Substitutions in a Three-Helix Minibinder Against a DUF3575 Domain-Containing Protein

Target, a DUF3575 domain-containing protein from Cytophagales: MKKTGVLIGFIMMLMALQAQAQDYGTAVGLRLSPFWGASIKHFISGTDALEGIVHSRWHAFKVTGLWERHTPAFREPGLKFYYGAGAHLGATSGRYYNDSYYNRGRLILGIDGILGLEYTVQDASVPLSASLDWKPAFDLAPFAGFWGSELALSVRYTF
Starting binder, an 89-residue minibinder: QSLRERRRELRKALKKLEKKALKALIKALEDDDDDDDEDEDVYALFKAMPAYAIVQMAKLVLDNSNGKNGEAGLIIAEAFVDMVEDILN

Co-folded model of the target and the binder:
């Protein structure tokens, strides 16, 4: 008899029921992390969102895609903690990446983690959210490299 | 300048920038007689793709900000136009 499996299934069902509500479907806005960027976040369920980021960084242009799970934070309406992972693709101009001279442009590939806090305004007449996150990035090509200092402030129009 | 007029001007600018970004994207994807320039083609692609994406984001904000706090949406879209112009020009 597998009473443990039934209990785990019931607990998982209860957890799924608690994780139903997002504050908005889609949000688009600005992301500041030493450089200006653009961000879109779209919820695919009550807790999970996909985020796309377009930004420049030290002689490179990058796009980043992230999966993020959102959970209520500090029991405050509209305040969500989020964490997730993703990947980025980009290219350098070839001459000035990390203050080094290269003869050619290079493809940048890598993976990302993210940890953040988001507040969505609970007044429906004010369709805005703001977030602060830490997004560590690990370049896998052309050279392995770690970028652990990206902190970003974002403001998005929600709808 | 009125909010409606600013929105109209932004939509005109976005049409122009969308065409430019798409043209750049198509050019970056075309075969080159000189294969030695592959790294420049990759960089050109990763300029044109972000520019096109930001144009689409700006259009999405404009389409969804007509009523509530339309100025906030407009400010974000204006910043996106500036970003695209910096990328493509």
């Amino acid at each position: 008899m597998k009473k443990t499996g039934v209990l785990i299934g019931f607990i998982m069902m209860l957890m799924a029921l608690q994780a139903q509500a997002q504050d908005y479907g889609t949000a688009v806005g600005l992301r500041l992390s030493p450089f200006w960027g653009a961000s879109i976040k779209h919820f695919i369920s009550g807790t999970d969102a996909l985020e796309g980021i377009v930004h420049s960084r030290w002689h490179a242009f990058k796009v980043t895609g992230l999966w993020e799970r959102h959970t209520p934070a500090f029991r405050e309406p509209g305040l969500k903690f989020y964490y997730g992972a993703g990947a980025h693709l980009g290219a350098t101009s070839g001459r000035y990446y990390n203050d080094s001279y290269y003869n050619r442009g290079r493809l940048i590939l890598g993976i990302d983690g993210i940890l953040g806090l988001e507040y969505t305004v609970q007044d429906a007449s004010v369709p805005l959210s703001a977030s602060l996150d830490w997004k560590p990035a690990f370049d896998l090509a052309p050279f392995a490299g770690f970028w652990g200092s990206e902190l970003a402030l974002s403001v998005r129009y929600t709808f | 300048q009125s909010l409606r007029e600013r929105r109209r001007e932004l939509r005109k600018a976005l049409k122009k920038l969308e065409k430019k970004a798409l043209k750049a994207l198509i050019k970056a994807l075309e075969d080159d007689d000189d294969d030695d320039d592959e790294d420049e083609d990759v960089y050109a692609l990763f300029k044109a793709m972000p520019a096109y994406a930001i144009v689409q984001m700006a259009k999405l904000v404009l389409d969804n900000s007509n009523g509530k706090n339309g100025e906030a949406g407009l400010i974000i879209a204006e910043a996106f136009v500036d970003m695209v112009e910096d990328i493509l020009n």

The site on the target is mostly a sheet of β-strands. Its nonpolar patches include V28, L30 and A38, then V54 and F61, then L89, A91 and L107, with the aromatic residues W36, Y157 and F159 among them. Loops add S93, R104, G105, S125 and P127. The binder met this surface with its second and third helices and the loop between them. From helix 2, D39 lay against R104 and G105, Y43 against F61, T92 and S93, and F46 against L89, G90, A91 and L107. From helix 3, F80 covered V28, G29, L30 and A38, while M83 sat on W36 and G37. No binder described here has been made or tested; the structures and the effects on binding are all computed predictions.

Each mutant below carried two substitutions and was compared with the reference, the best design up to that point. The starting binder was the first reference.

1. The first mutant combined L60→R and F80→D. In the reference, L60 on helix 2 packed against the target's F159, and F80 on helix 3 covered V28, G29, L30 and A38. The mutant was a far poorer predicted binder, and the reference stayed. The model gave no reliable placement for either new side chain, so there were no new contacts to read. A likely reason is that both substitutions put charge against nonpolar target residues.

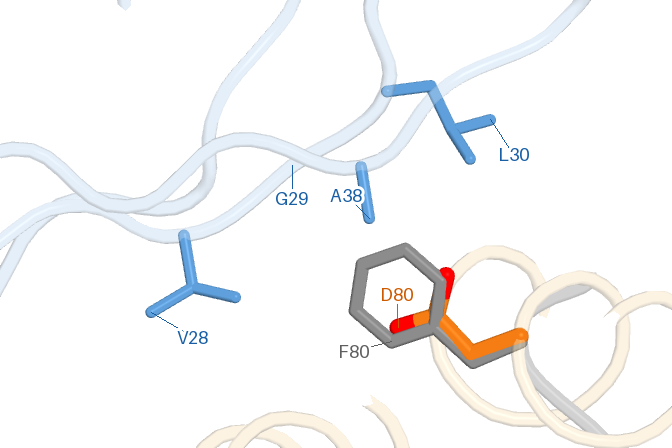
F80→D near target residues V28, G29, L30 and A38, laid onto the earlier design's pose, with the old side chain gray, the new one orange and the target blue. In every panel, a dashed line is a polar contact in that particular model; only those that persist from model to model count as bonds in the text.

2. Next came I54→L on helix 2 and I87→W on helix 3. I54 had packed on the target's V54, and I87 on F61. This pair made a poorer predicted binder, so neither substitution was kept. L54 lost V54 and only grazed A38. W87 held F61 and added S56, and the binder's V61 gained Y157, but I76 let go of G29. The lost contacts with V54 and G29 may have outweighed the gains, though the two substitutions cannot be separated.

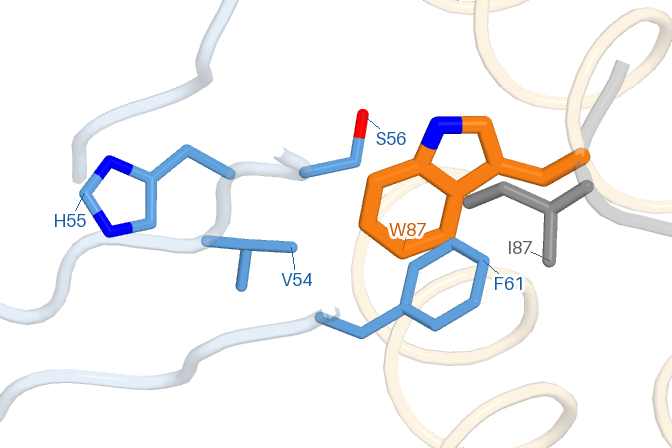
I87→W near target residues V54, H55, S56 and F61.

3. This mutant carried I76→K and F80→R, both on helix 3. I76 had rested on the target's G29, and F80 on V28, G29, L30 and A38. It proved a far poorer predicted binder, and the reference was unchanged. Neither new residue could be placed with confidence. The probable difficulty is two positive charges brought to a largely nonpolar patch.

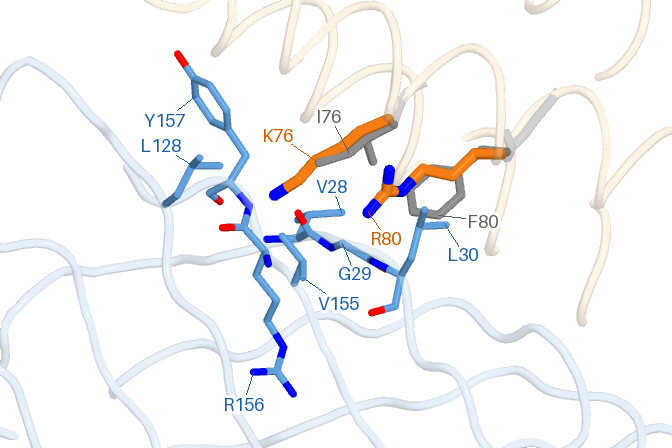
F80→R and I76→K near target residues V28, G29, L30, L128, V155, R156 and Y157, laid onto the earlier design's pose.

4. Here K47→M was paired with M57→V, both on helix 2. K47 had packed on the target's F61, while M57 had touched V28, A38, S39 and I40. The result was a far poorer predicted binder, and the pair was dropped. The predicted complex was too uncertain to show what M47 or V57 touched. Valine is shorter than methionine and may not fill the space that M57 had occupied, but the part played by K47→M is unknown.

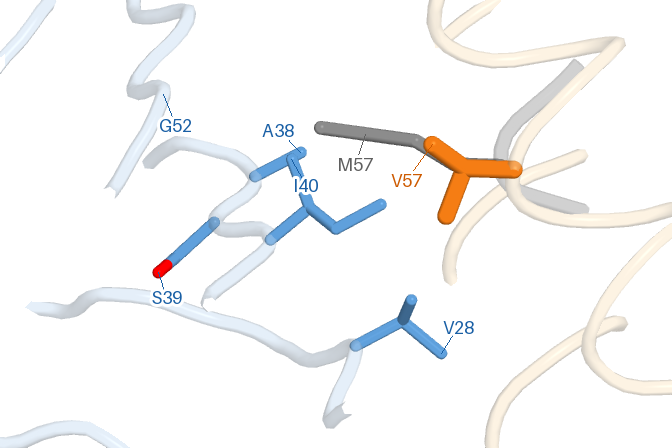
M57→V near target residues V28, A38, S39, I40 and G52.

5. Two alanines were replaced: A53→D on helix 2 and A72→R on helix 3. Their contacts had been slight, A53 with the target's V54 and A72 with L128. Even so, the mutant was a far poorer predicted binder, and the reference held. No trustworthy contacts emerged for D53 or R72. Both new side chains are larger and charged, which probably suits these close, nonpolar surroundings badly.

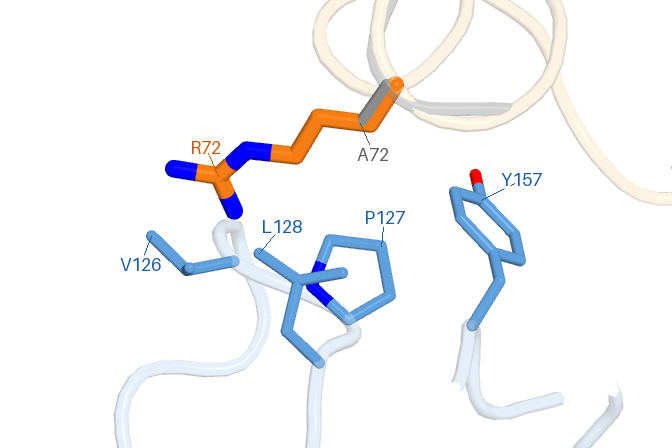
A72→R near target residues V126, P127, L128 and Y157, laid onto the earlier design's pose.

6. On helix 3, F80→W was combined with M83→N. F80 had covered V28, G29, L30 and A38 of the target, and M83 had packed on W36 and G37. Together they gave a far poorer predicted binder and were not carried forward. The new side chains had no dependable position. Tryptophan may be too bulky for the place F80 had filled, and asparagine is more polar than the methionine it replaced; which mattered more is unresolved.

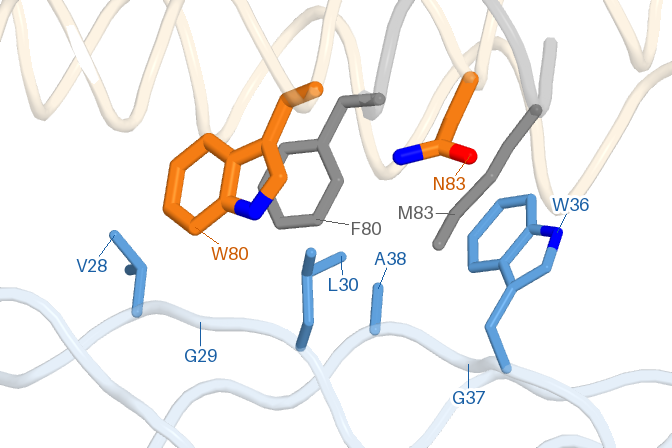
F80→W and M83→N near target residues V28, G29, L30, W36, G37 and A38.

7. M57→Y and N64→Y placed two tyrosines on helix 2. M57 had packed on the target's V28, A38, S39 and I40, and N64 on F159. As a predicted binder this mutant was far poorer, leaving the reference in place. The model could not settle where either tyrosine belonged. Two bulky aromatic rings may simply have been too large for these positions.

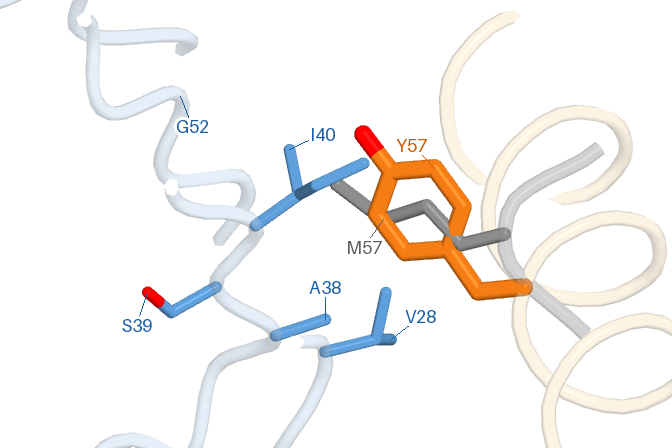
M57→Y near target residues V28, A38, S39, I40 and G52.

8. Arginine entered twice, through K47→R on helix 2 and S65→R in the loop that follows. K47 had packed on the target's F61, and S65 on Y157. The pair was a far poorer predicted binder, and the starting design remained the reference. Again, no contacts could be assigned with confidence. K47→R keeps the positive charge, so loss of charge there cannot be the cause; the much larger side chain at position 65 is one possibility.

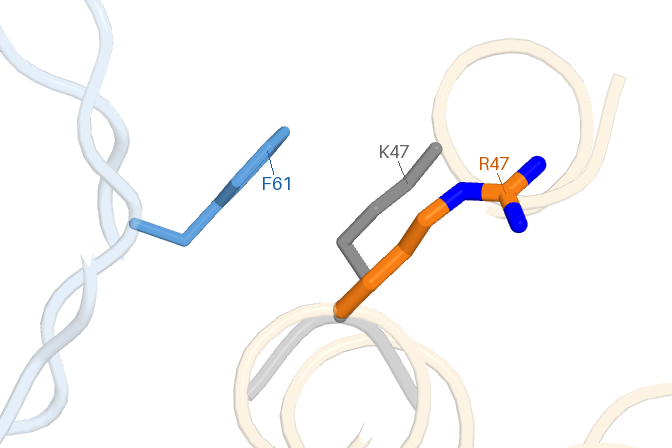
K47→R near target residue F61, laid onto the earlier design's pose.

9. M57→Q and V61→L changed neighboring turns of helix 2. M57 had touched the target's V28, A38, S39 and I40, and V61 had packed on V28. The mutant was a poorer predicted binder, so both positions reverted. Q57 kept only I40, while L61 moved from V28 to Y157. V28 thus lost both partners, and glutamine's polarity may have made it a weak substitute on this nonpolar patch.

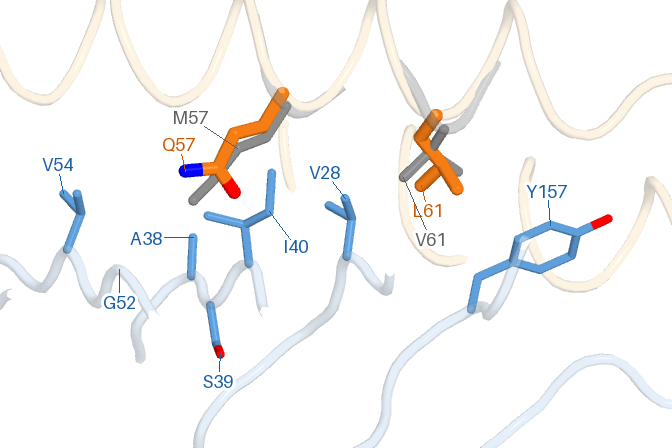
M57→Q and V61→L near target residues V28, A38, S39, I40, G52, V54 and Y157.

10. The next pair was I76→M and F80→L on helix 3. I76 had packed on the target's G29, and F80 on V28, G29, L30 and A38. This mutant was a better predicted binder and became the new reference, carrying both substitutions forward. M76 kept G29 and added R156 and Y157, whereas L80 only skimmed the four residues F80 had covered. V61 gained Y157 and N69 gained S125, while A79 lost L30 and M83 lost W36. The longer methionine's extra contacts may explain the gain, but the pair was never split.

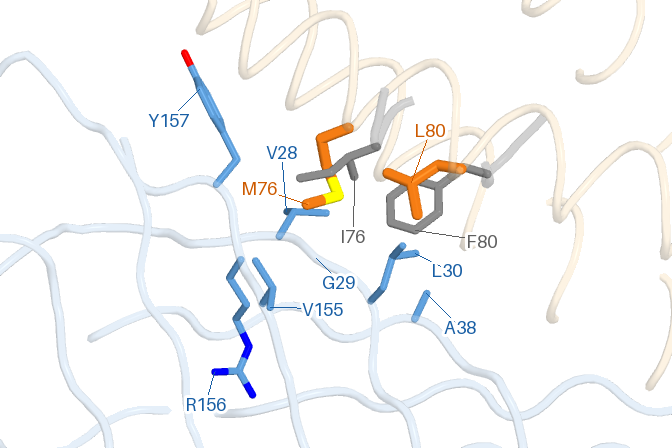
I76→M and F80→L near target residues V28, G29, L30, A38, V155, R156 and Y157.

11. On the new reference, I54→M was joined with I87→A. I54 now packed on the target's A38 and V54, and I87 made only light contact with F61. The mutant was neither a better nor a poorer predicted binder, and the reference was retained. M54 kept both of its predecessor's contacts, A87 had no lasting one, and M83 picked up L30, W36 and A38. Methionine is also nonpolar, which may be why it could stand in for isoleucine.

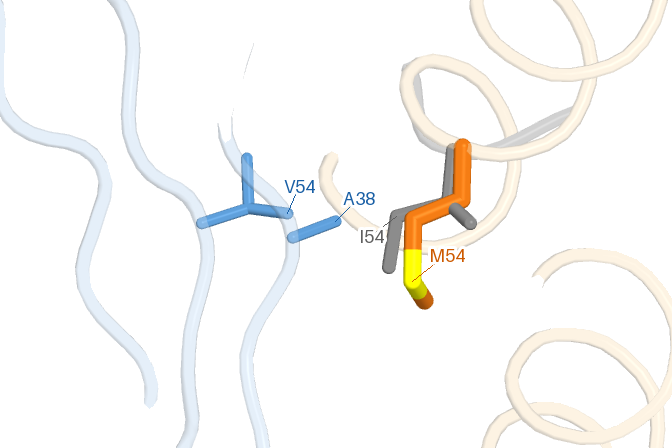
I54→M near target residues A38 and V54.

12. M76→Y and A79→V enlarged two side chains on helix 3. M76 had packed on G29, R156 and Y157 of the target, and A79 had brushed L30. The outcome was a far poorer predicted binder, so M76 and A79 stayed. Yet Y76 kept all its partners and added L128 and V155, and V79 packed on L30. Elsewhere V42 gained L107, Y43 gained A91 and M83 gained A38, with only P50's contact to F61 lost. These contacts do not explain the result.

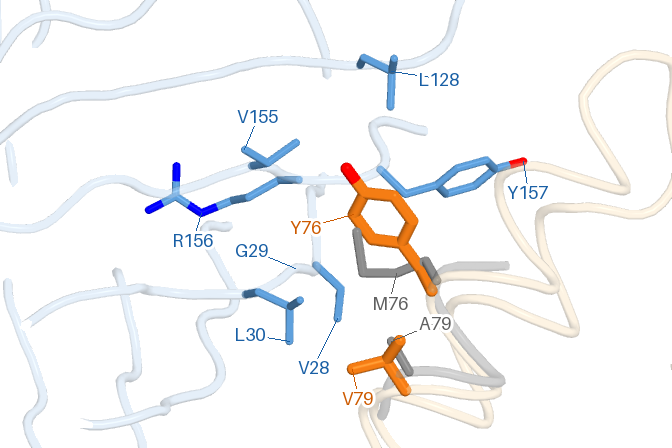
M76→Y and A79→V near target residues V28, G29, L30, L128, V155, R156 and Y157.

13. Helix 2 then received F46→L and M57→H. F46 had packed on the target's L89, G90, A91 and L107, and M57 on V28 and I40. The mutant was a far poorer predicted binder, and the reference did not change. Neither replacement had a position firm enough to interpret. Leucine lacks the aromatic ring of F46, and histidine is more polar than methionine; either loss could have contributed.

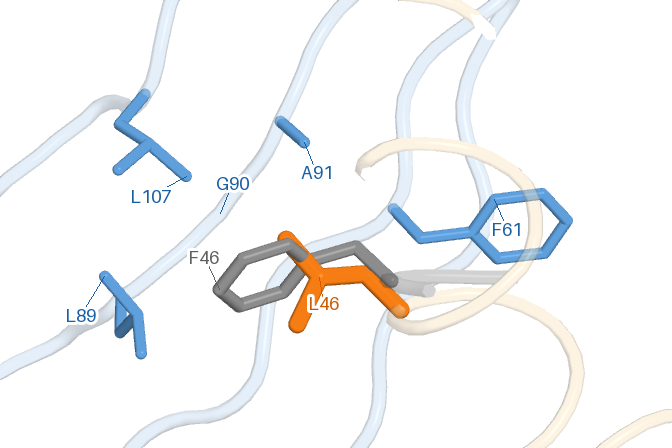
F46→L near target residues F61, L89, G90, A91 and L107.

14. K47→Y and N64→M also fell on helix 2. K47 had packed on the target's F61; N64 had packed on F159 and hydrogen-bonded to Y157 through its own backbone. This was a poorer predicted binder, and neither substitution was adopted. Y47 scarcely met F61, and M64 kept F159 but not the hydrogen bond. V42 gained L107, and M83 gained W36 and A38. The missing hydrogen bond may have cost more than those nonpolar contacts returned.

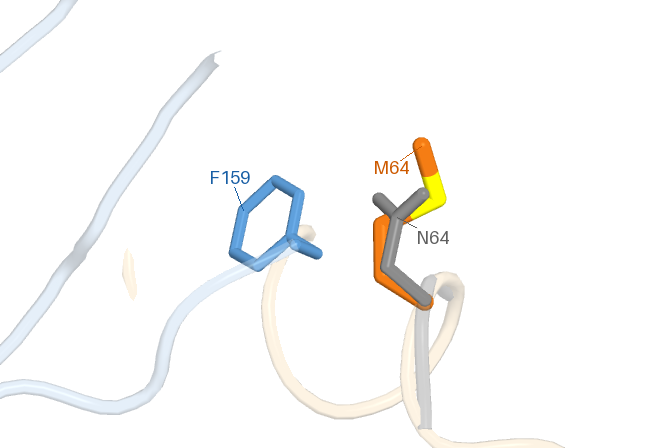
N64→M near target residue F159.

15. E40→Y on helix 2 was tried with L80→K on helix 3. E40 had no lasting contact with the target, and L80 lightly touched V28, G29, L30 and A38. The mutant was a far poorer predicted binder, so E40 and L80 were kept. Y40 packed on N103 and R104, the K80 side chain hydrogen-bonded to the backbone of G29, and Y43 gained A91. Lost were P50's contact with F61, N64's backbone hydrogen bond to Y157 and N69's contact with S125. A charged lysine beside V28, L30 and A38 is a plausible cause.

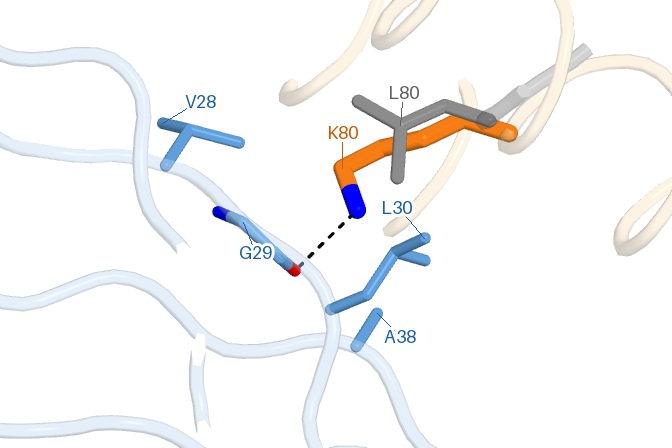
L80→K near target residues V28, G29, L30 and A38.

16. P50→N on helix 2 was combined with S65→A in the loop. P50 had packed on the target's V54 and F61, and S65 on Y157. The mutant was a better predicted binder and replaced the reference, with I76→M and F80→L still in place. N50 kept V54 and F61, and its side chain added a hydrogen bond to the backbone of H55. A65 only grazed Y157, while V42 gained A91, M76 gained L30 and M83 gained W36. The new hydrogen bond is a plausible contributor, but S65→A was not tested apart from it.

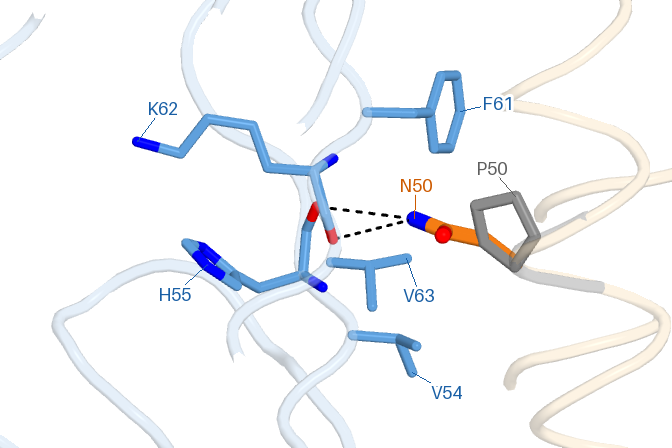
P50→N near target residues V54, H55, F61, K62 and V63.

This last mutant was the best overall. It carried P50→N, S65→A, I76→M and F80→L, was a far better predicted binder than the starting design, and had a confidently predicted interface.

Final binder: QSLRERRRELRKALKKLEKKALKALIKALEDDDDDDDEDEDVYALFKAMNAYAIVQMAKLVLDNANGKNGEAGLIMAEALVDMVEDILN

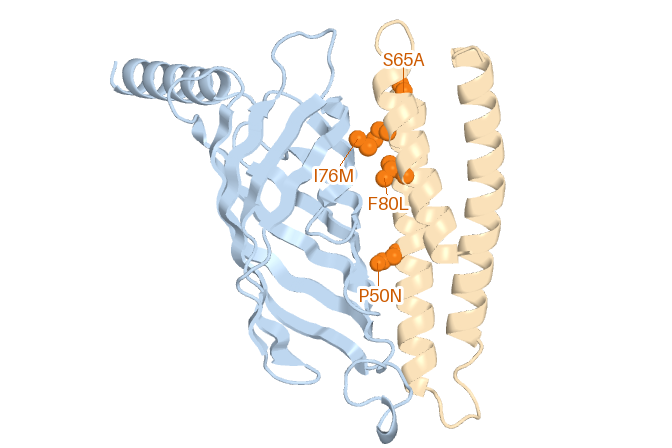
The whole final complex, with the target pale blue, the binder pale orange and the side chains that differ from the start shown as orange spheres.

What this target wants from a binder, so far as the predictions show, is a mostly nonpolar face on two helices, with a few polar contacts. On helix 2, F46 lay against F61, L89, G90, A91 and L107, and Y43 beside it reached A60, F61, A91, T92 and S93. The predictions favor an aromatic residue at 46, though its one replacement, leucine, was tried alongside M57→H. Methionine is favored at 57, over V28, A38, S39 and I40: valine, tyrosine, glutamine and histidine all appeared in poorer pairs. Position 54 accepted isoleucine or methionine, both touching A38 and V54, while leucine came in a poorer pair.

On helix 3, methionine at 76 spanned G29, L30, V155, R156 and Y157; lysine and tyrosine there both belonged to far poorer mutants. Position 80 favored leucine, and the charged residues aspartate, arginine and lysine should be avoided there. Tryptophan fared badly too, though only with M83→N. M83 itself is best left on W36 and G37.

Polar groups helped where they had a partner. Asparagine at 50 is favored for its side-chain hydrogen bond to H55, and asparagine at 64 for its backbone bond to Y157. K47 is best kept, since methionine, arginine and tyrosine all came in poorer pairs, for reasons that remain unclear. Small residues suit 53, 65 and 72, where the larger charged side chains tried came in far poorer mutants. Position 87 looks less demanding, as alanine there, together with I54→M, changed little.

Because every mutant carried two substitutions, these preferences are inferences from pairs, not proven effects of single residues. A count of contacts is also an unsafe guide: the mutant with Y76 and V79 gained several and was still a far poorer predicted binder.